# A nanobody against an acylphosphatase, swap by swap

Our starting design was a 126-residue nanobody, modelled with its CDR3 loop lying along a strand of the target and its framework cupping a neighbouring target loop. That target was an acylphosphatase from Candidatus Cloacimonadota. Every structure and outcome here came from computer prediction, with no experiment to confirm it.

Target sequence: MPTWELYANGRVQGVGFRYYVWKIASELGIKGYVQNQWDGTVKIVAQAEEHTLQTFQQIVSQGTKYAKVKELQIYKLDSVEKYNDFEIR

Starting design: QVQLVESGGGLVQAGGSLRLSCAASGLTLSTYNVAWFRRAPGKEREFVAAIRVDGDTTYYADSVKGRFTISRDHAKNTVSLQMNSLRPEDTAVYYCAAKPRVTAPTIKFGKRETYWGQGTRVTVSA

Computed backbone of the complex, before any changes:
């Protein structure tokens, strides 16, 4: 199962962005988690089929009225860890 | 090869000051998010302060706000932590950490690396 580690940069902390990501992930059936980082980015671990992950990153990049995603960098992992839900951490 | 080296630790009386420095080789710190962490004996490592690439915005743990100041020196390729009004509970090994700035959307393989120094010991006596 493909696993991506994404880092969103911009106005993404303290603006409801993690809830937005959780909502999209839940609707798409994506497993993993979303977590604020000390460098001001939001880390997203997303596990799903690759075409689903492509759709996910496009929607996440759109942001919301309050959350402005300036940059979204993607790392494709070789992870074997399996996630069973999508968490806000 | 990337190395981060902390310096400036030592023994100081409560109420005193120390200035820690994090020097880098193999990378340009001005393009990295840099943070200080500390680890007291028998405790987990905890966040102290960060200086981010976006406008050199600073961020502090509540326990050090108003007492500690993080800053960059671009010419020397260093990040410093000025520690004032030191307390015995500030006693710890202090580590600097660096993460690269998040760039335009480029797919990468592997993980986003965090670089760590070996630490510098700060002891604050009552």
């Amino acid at each position: 199962m493909p696993t991506w580690e994404l880092y969103a940069n911009g106005r993404v902390q303290g603006v409801g962005f993690r809830y937005y990501v959780w909502k999209i992930a839940s609707e798409l059936g994506i497993k993993g988690y979303v977590q604020n980082q000390w460098d001001g980015t939001v880390k997203i671990v997303a596990q799903a089929e690759e075409h689903t992950l492509q759709t996910f990153q496009q929607i996440v990049s759109q942001g919301t009225k309050y959350a402005k995603v300036k940059e979204l960098q993607i790392y494709k992992l070789d992870s074997v860890e399996k996630y069973n839900d999508f968490e806000i951490r | 090869q990337v190395q981060l080296v902390e310096s400036g630790g030592g023994l100081v009386q409560a109420g005193g000051s120390l200035r820690l420095s994090c020097a880098a080789s193999g990378l340009t710190l001005s393009t990295y998010n840099v943070a200080w962490f500390r680890r007291a004996p028998g405790k987990e490592r905890e966040f102290v302060a960060a200086i981010r690439v976006d406008g050199d915005t600073t961020y502090y743990a509540d326990s050090v706000k108003g007492r500690f100041t993080i800053s960059r020196d671009h010419a020397k390729n260093t990040v410093s932590l000025q520690m004032n009004s030191l307390r015995p509970e500030d006693t710890a090994v202090y580590y600097c950490a660096a993460k690269p700035r998040v760039t335009a959307p480029t797919i990468k393989f592997g993980k986003r690396e965090t670089y760590w120094g070996q630490g510098t010991r700060v002891t604050v006596s009552a």

Residues are numbered sequentially along each chain, without an antibody numbering scheme.

Let's look first at the target's loop. Its Trp38 rested against the binder's Asn33 and Ala35 in CDR1, Phe37 and Phe47 in the framework, and Lys99 in CDR3. Lys99 also hydrogen-bonded to target Gln37, while Arg52 in CDR2 bonded to the Trp38 backbone. Next door, target Asp39 formed a salt bridge with binder Arg112.

Over on the strands, binder Lys108 and Gly110 made backbone hydrogen bonds with the target stretch from Ile74 to Lys76. Binder Val102 lay against target Asn9 and Thr41, and binder Thr103 bonded to target Gln73.

## 1. R52K + D54E + T103N

The first mutant, R52K + D54E + T103N, was predicted to leave the complex about as stable as before. Binder Lys52 gave up arginine's hydrogen bond to the target's Trp38 backbone but found others, to Asn9 and the Asp39 backbone. Glu54 stayed peripheral, and Asn103 lost the bond to target Gln73. Elsewhere, binder Asn33 gained a bond to Asp39, and binder Ala50 met Trp38. Gains and losses may have cancelled, and the starting design stayed.

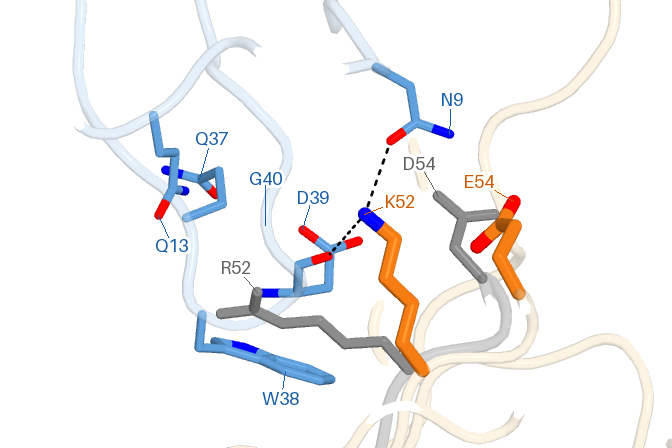
R52K and D54E, with old side chains in gray, new ones in orange, and target Asn9, Gln13 and Gln37 through Gly40 in blue. Here and below, any dashes link polar atoms that lie close in one sampled model; the text goes by what most predictions agree on, which may be fewer bonds.

## 2. R52G + T106V

Together, R52G + T106V were predicted to destabilize the complex severely. No reliable binding pose emerged, so we can reason only from the old contacts. Glycine removed the side chain that had bonded to target Trp38 and covered Asp39 and Gly40, whereas binder Thr106 had only grazed the target. That makes R52G the likelier cause, though the pair was not separated.

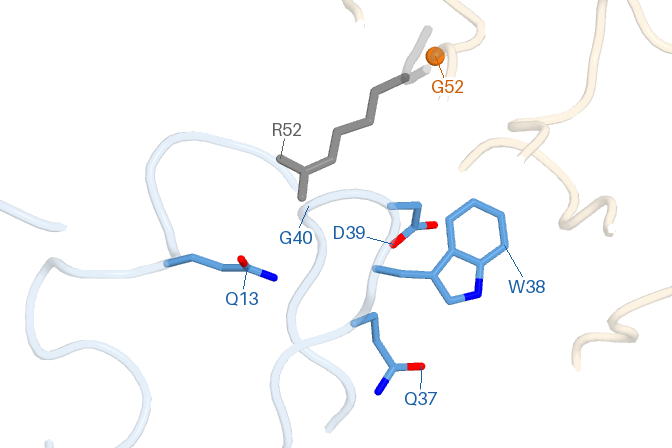
R52G beside target Gln13, Gln37, Trp38, Asp39 and Gly40.

## 3. N33A + P105T

The pair N33A + P105T was predicted to stabilize the complex. Binder Ala33 kept asparagine's contacts with target Trp38 and Asp39. Where Pro105 had only brushed target Leu72, threonine settled against it and hydrogen-bonded to its backbone. The bond to target Gln73 passed from binder Thr103 to Thr106, Arg52 reached target Gln13, and the Val102 backbone bonded to target Asn9.

Losing a rigid proline may have let CDR3 fit the strand more closely, but alanine could also have contributed. Both swaps were carried forward in the best design so far.

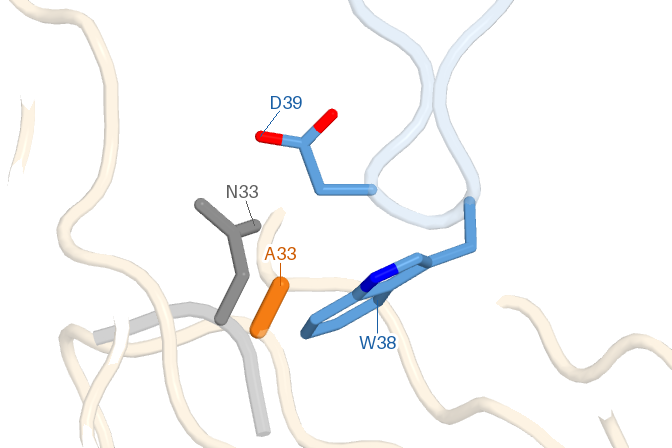
N33A next to target Trp38 and Asp39.

## 4. D54E

On its own, D54E made no appreciable difference to predicted stability. Binder Asp54, in CDR2, had made only glancing contact with target Asn9, and the longer glutamate found no lasting partner. With the same charge at the rim of the site, there was probably little to gain or lose, and the swap was dropped.

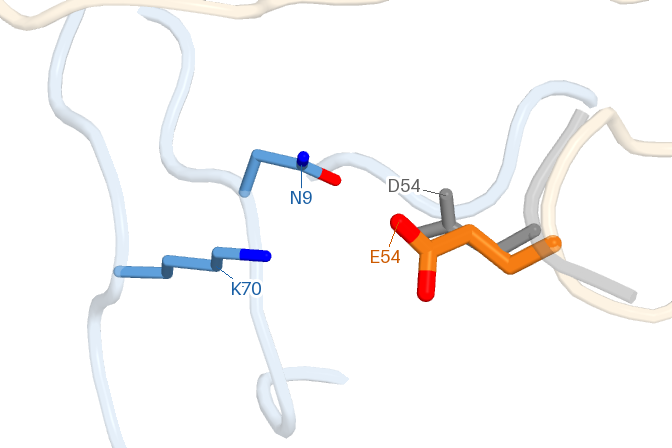
D54E with target Asn9 and Lys70.

## 5. V34Y

With V34Y, the predicted stability stayed about level. This CDR1 position only skimmed target Trp38 as either valine or tyrosine, which suggests that the ring added little to the interface. Binder Val102 gained contact with target Gln73, while Arg52 lost its bond to target Gln13. Valine remained at 34.

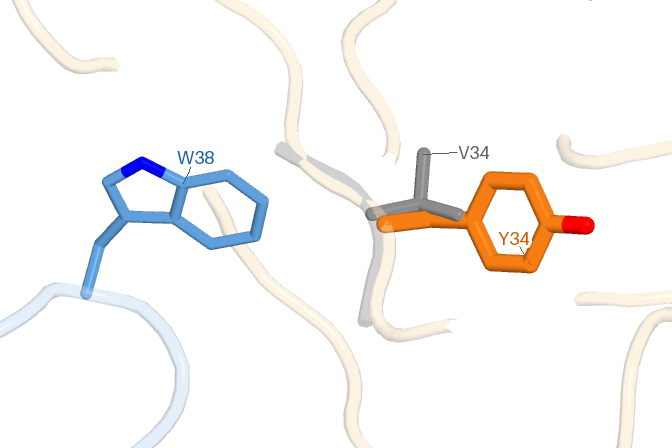
V34Y near target Trp38.

## 6. R112W

The swap R112W was predicted to destabilize the complex. Tryptophan still lay against target Tyr7 and Tyr75, as arginine had, but a neutral ring cannot form the salt bridge to Asp39. Binder Lys99 picked up a bridge to that aspartate, and Val102 lost contact with target Thr41. The substitute bridge apparently did not make up for these losses.

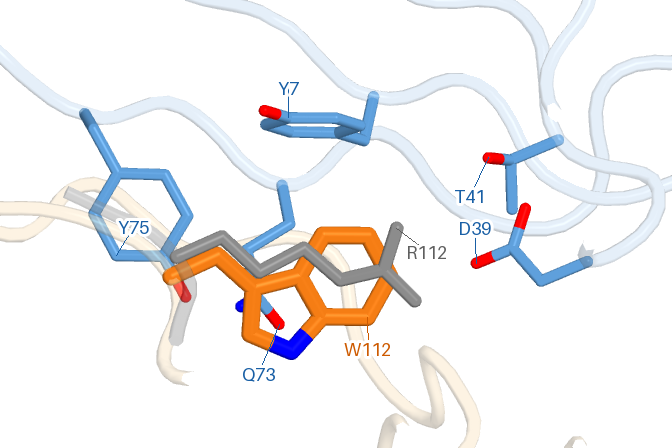
R112W among target Tyr7, Asp39, Thr41, Gln73 and Tyr75.

## 7. T106S

T106S was predicted neither to stabilize nor to destabilize the complex noticeably. Serine has threonine's hydroxyl without its methyl, and it preserved both the hydrogen bond to target Gln73 and the backbone pairing with Ile74. An added backbone bond to target Leu72 brought no clear benefit. The methyl seemed dispensable, but the best design so far kept threonine.

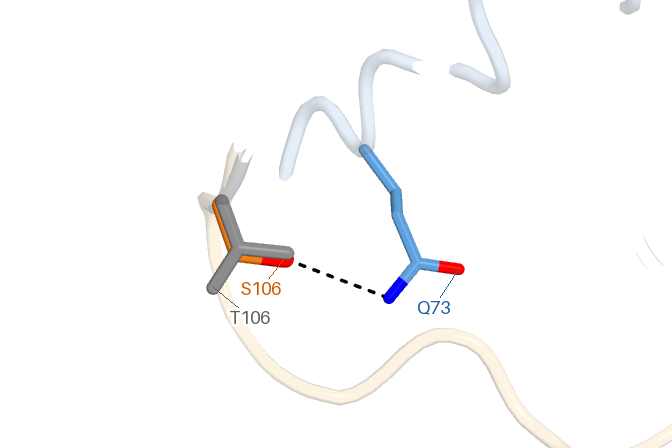
T106S alongside target Gln73.

## 8. A97Y + I107L

A large destabilization was predicted for A97Y + I107L, and the binder could not be placed with confidence. Its Ala97 had sat at the fringe of target Trp38, where tyrosine may have been too bulky. Its Ile107 had rested on target Ile74 and Lys76, where leucine's different branching may have fitted poorly. We cannot tell which mattered.

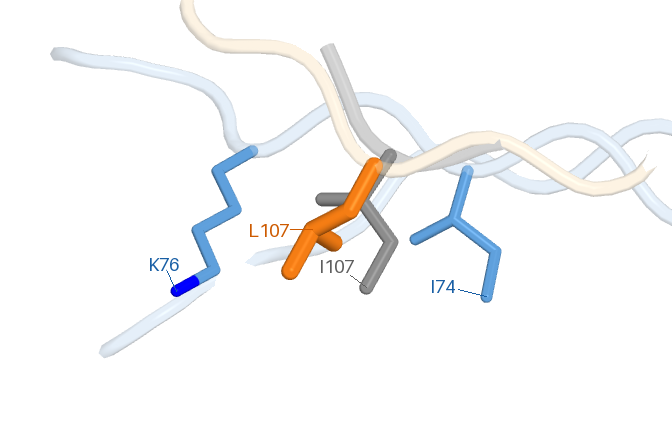
I107L with target Ile74 and Lys76.

## 9. K111W

K111W was predicted to destabilize the complex greatly, leaving no trustworthy pose. Binder Lys111 had only lightly touched target Tyr75 and Leu77, so its contacts do not explain the result. Perhaps a large aromatic group disturbed the shape of CDR3 between the strand pairing and Arg112.

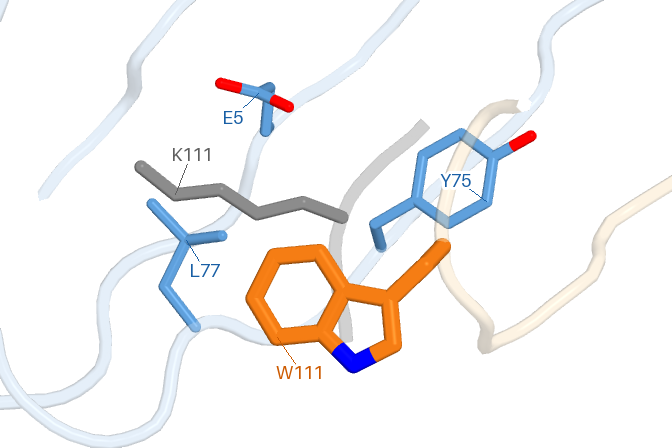
K111W near target Glu5, Tyr75 and Leu77.

## 10. V102K + T105V

For V102K + T105V, the prediction was a sharply destabilized complex with no dependable arrangement. Binder Val102 had nestled against target Asn9 and Thr41, a spot that may not accommodate a long, charged lysine. At 105, valine kept threonine's shape but lacked its hydroxyl, a likely source of the bond to the target's Leu72 backbone. Either swap could have been costly.

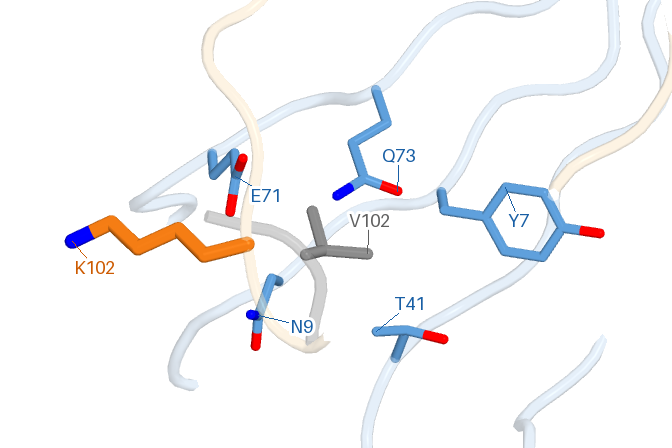
V102K among target Tyr7, Asn9, Thr41, Glu71 and Gln73.

## 11. V102R + K111I + R112I

The triple mutant V102R + K111I + R112I was predicted to destabilize the complex heavily. Its pose was too uncertain to read. It again put a long, charged side chain at binder position 102, again made 111 hydrophobic, and removed the charge at 112 that had paired with target Asp39. Each echoed an earlier setback, so none can be singled out.

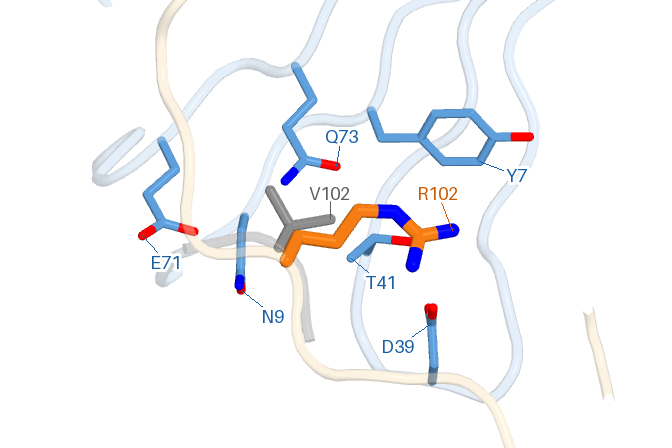
V102R with target Tyr7, Asn9, Asp39, Thr41, Glu71 and Gln73.

## 12. R52F

R52F brought a strong predicted destabilization. Phenylalanine still covered target Trp38, Asp39 and Gly40, and binder Lys108 even gained contact with target Gln73. But the ring could not replace arginine's hydrogen bonds to target Gln13 and the Trp38 backbone. Recall that lysine, tolerated in the first mutant, made hydrogen bonds of its own. This position seemed to need a donor, probably a positively charged one.

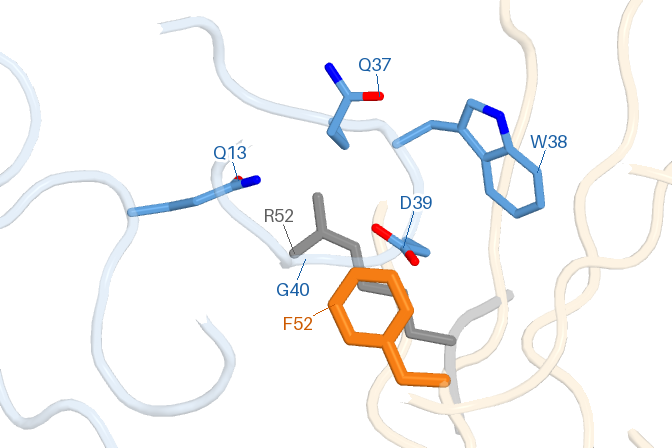
R52F beside target Gln13 and Gln37 through Gly40.

## 13. A104N + R112F

Combining A104N + R112F was predicted to destabilize the complex. Binder Asn104, like alanine before it, hardly engaged target Glu71, Leu72 and Gln73. Phe112 kept contact with target Tyr7 and Tyr75 but lost the Asp39 salt bridge, and binder Thr106 lost its bond to Gln73. The resemblance to R112W points to the missing charge, although A104N was never tested alone.

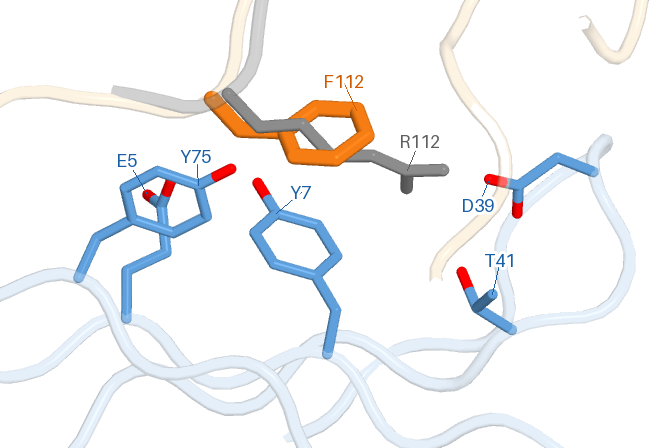
R112F among target Glu5, Tyr7, Asp39, Thr41 and Tyr75.

## 14. K99R + T103N + F109T

The triple mutant K99R + T103N + F109T was predicted to stabilize the complex. Binder Arg99 kept lysine's hydrogen bond to target Gln37 and its contacts with Trp38 and Asp39, and added a salt bridge to Asp39. Asn103 stayed marginal near target Glu71, while Thr109 gave up most of phenylalanine's contact with target Lys76. Target Gln73 gained contact with binder Val102 but lost its bond to Thr106.

Arginine's broad charged tip can serve two polar partners at once, which is a plausible explanation, but no mutant isolated it. All three swaps joined the best design so far.

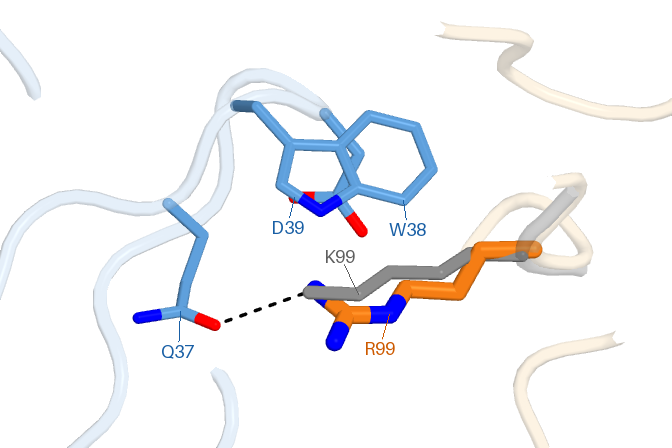
K99R next to target Gln37, Trp38 and Asp39.

## 15. V53W

In CDR2, V53W was predicted to stabilize the complex, and it was carried forward. Valine had made no consistent target contact, whereas the larger tryptophan reached target Asp39. Binder Ala50 also closed on Trp38. Meanwhile, binder Arg52 let go of target Gln13, Gly40 and the Trp38 backbone, and bonded instead to Asn9 and the Asp39 backbone. The benefit may have come from the ring itself, this rearrangement, or both.

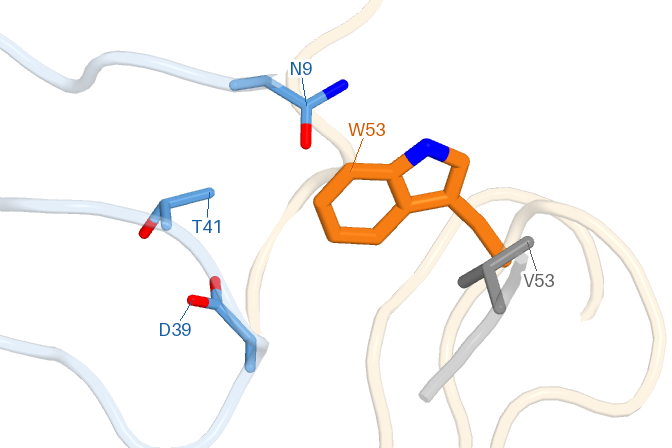
V53W with target Asn9, Asp39 and Thr41.

## 16. R52L

R52L was predicted to destabilize the complex by a wide margin. Leucine still touched target Asp39 but could not hydrogen-bond to its backbone or to Asn9. Binder Ala50, Tyr59 and Lys108 lost contact with target Trp38, Gly40 and Gln73, respectively. A salt bridge from binder Arg99 to Asp39 and a backbone bond from Thr106 to target Leu72 did not compensate. As with phenylalanine, hydrophobic contact alone seemed insufficient here.

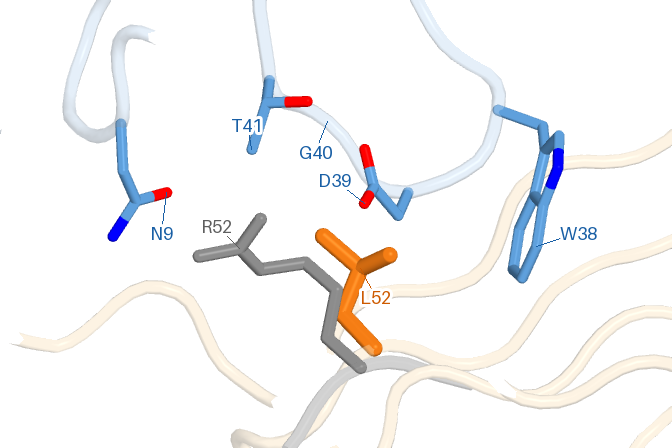
R52L beside target Asn9 and Trp38 through Thr41.

## What this target wants from a binder

The best design overall was mutant 15, carrying N33A + V53W + K99R + T103N + P105T + F109T. It was predicted to form a far more stable complex than the starting design, with a confidently modelled interface.

Final design: QVQLVESGGGLVQAGGSLRLSCAASGLTLSTYAVAWFRRAPGKEREFVAAIRWDGDTTYYADSVKGRFTISRDHAKNTVSLQMNSLRPEDTAVYYCAARPRVNATTIKTGKRETYWGQGTRVTVSA

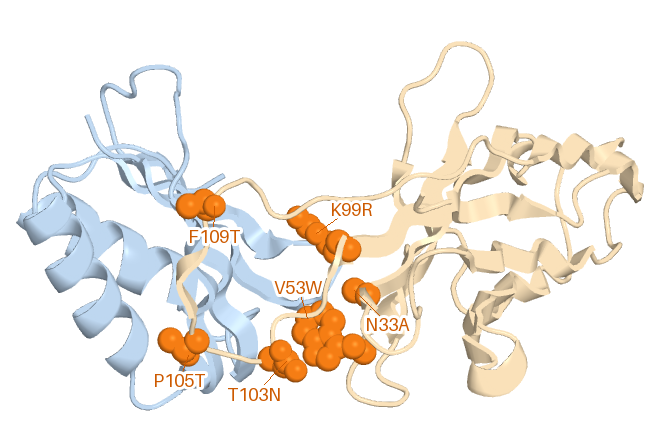
The whole final complex, with the target in pale blue, the binder in pale orange, and side chains that differ from the start as orange spheres.

The predictions favored a hydrophobic cradle for target Trp38, built from small and aromatic side chains: binder Ala33, Ala35, Ala50, Phe37 and Phe47. Around target Asp39, they favored binder Trp53 and long, positively charged hydrogen-bond donors. Binder Arg52 bonded to the Asp39 backbone and Asn9, Arg112 supplied the salt bridge, and Arg99 held target Gln37, although its own bridge did not persist in the final design.

Along the target stretch from Leu72 to Lys76, they favored backbone pairing through binder Thr106 and Lys108, supported by a hydrogen-bonding Thr105 and a hydrophobic Ile107, with a compact Val102 nearby.

The clearest things to avoid were hydrophobic replacements for binder Arg52, aromatic ones for Arg112, and tryptophan at 111. Glycine at 52, long charged residues at 102, and A97Y + I107L also fared badly, but were seen only in combinations. The single swaps at 34, 54 and 106 changed little. Above all, the predictions favored keeping the polar partners of target Asp39 and adding packing beside them.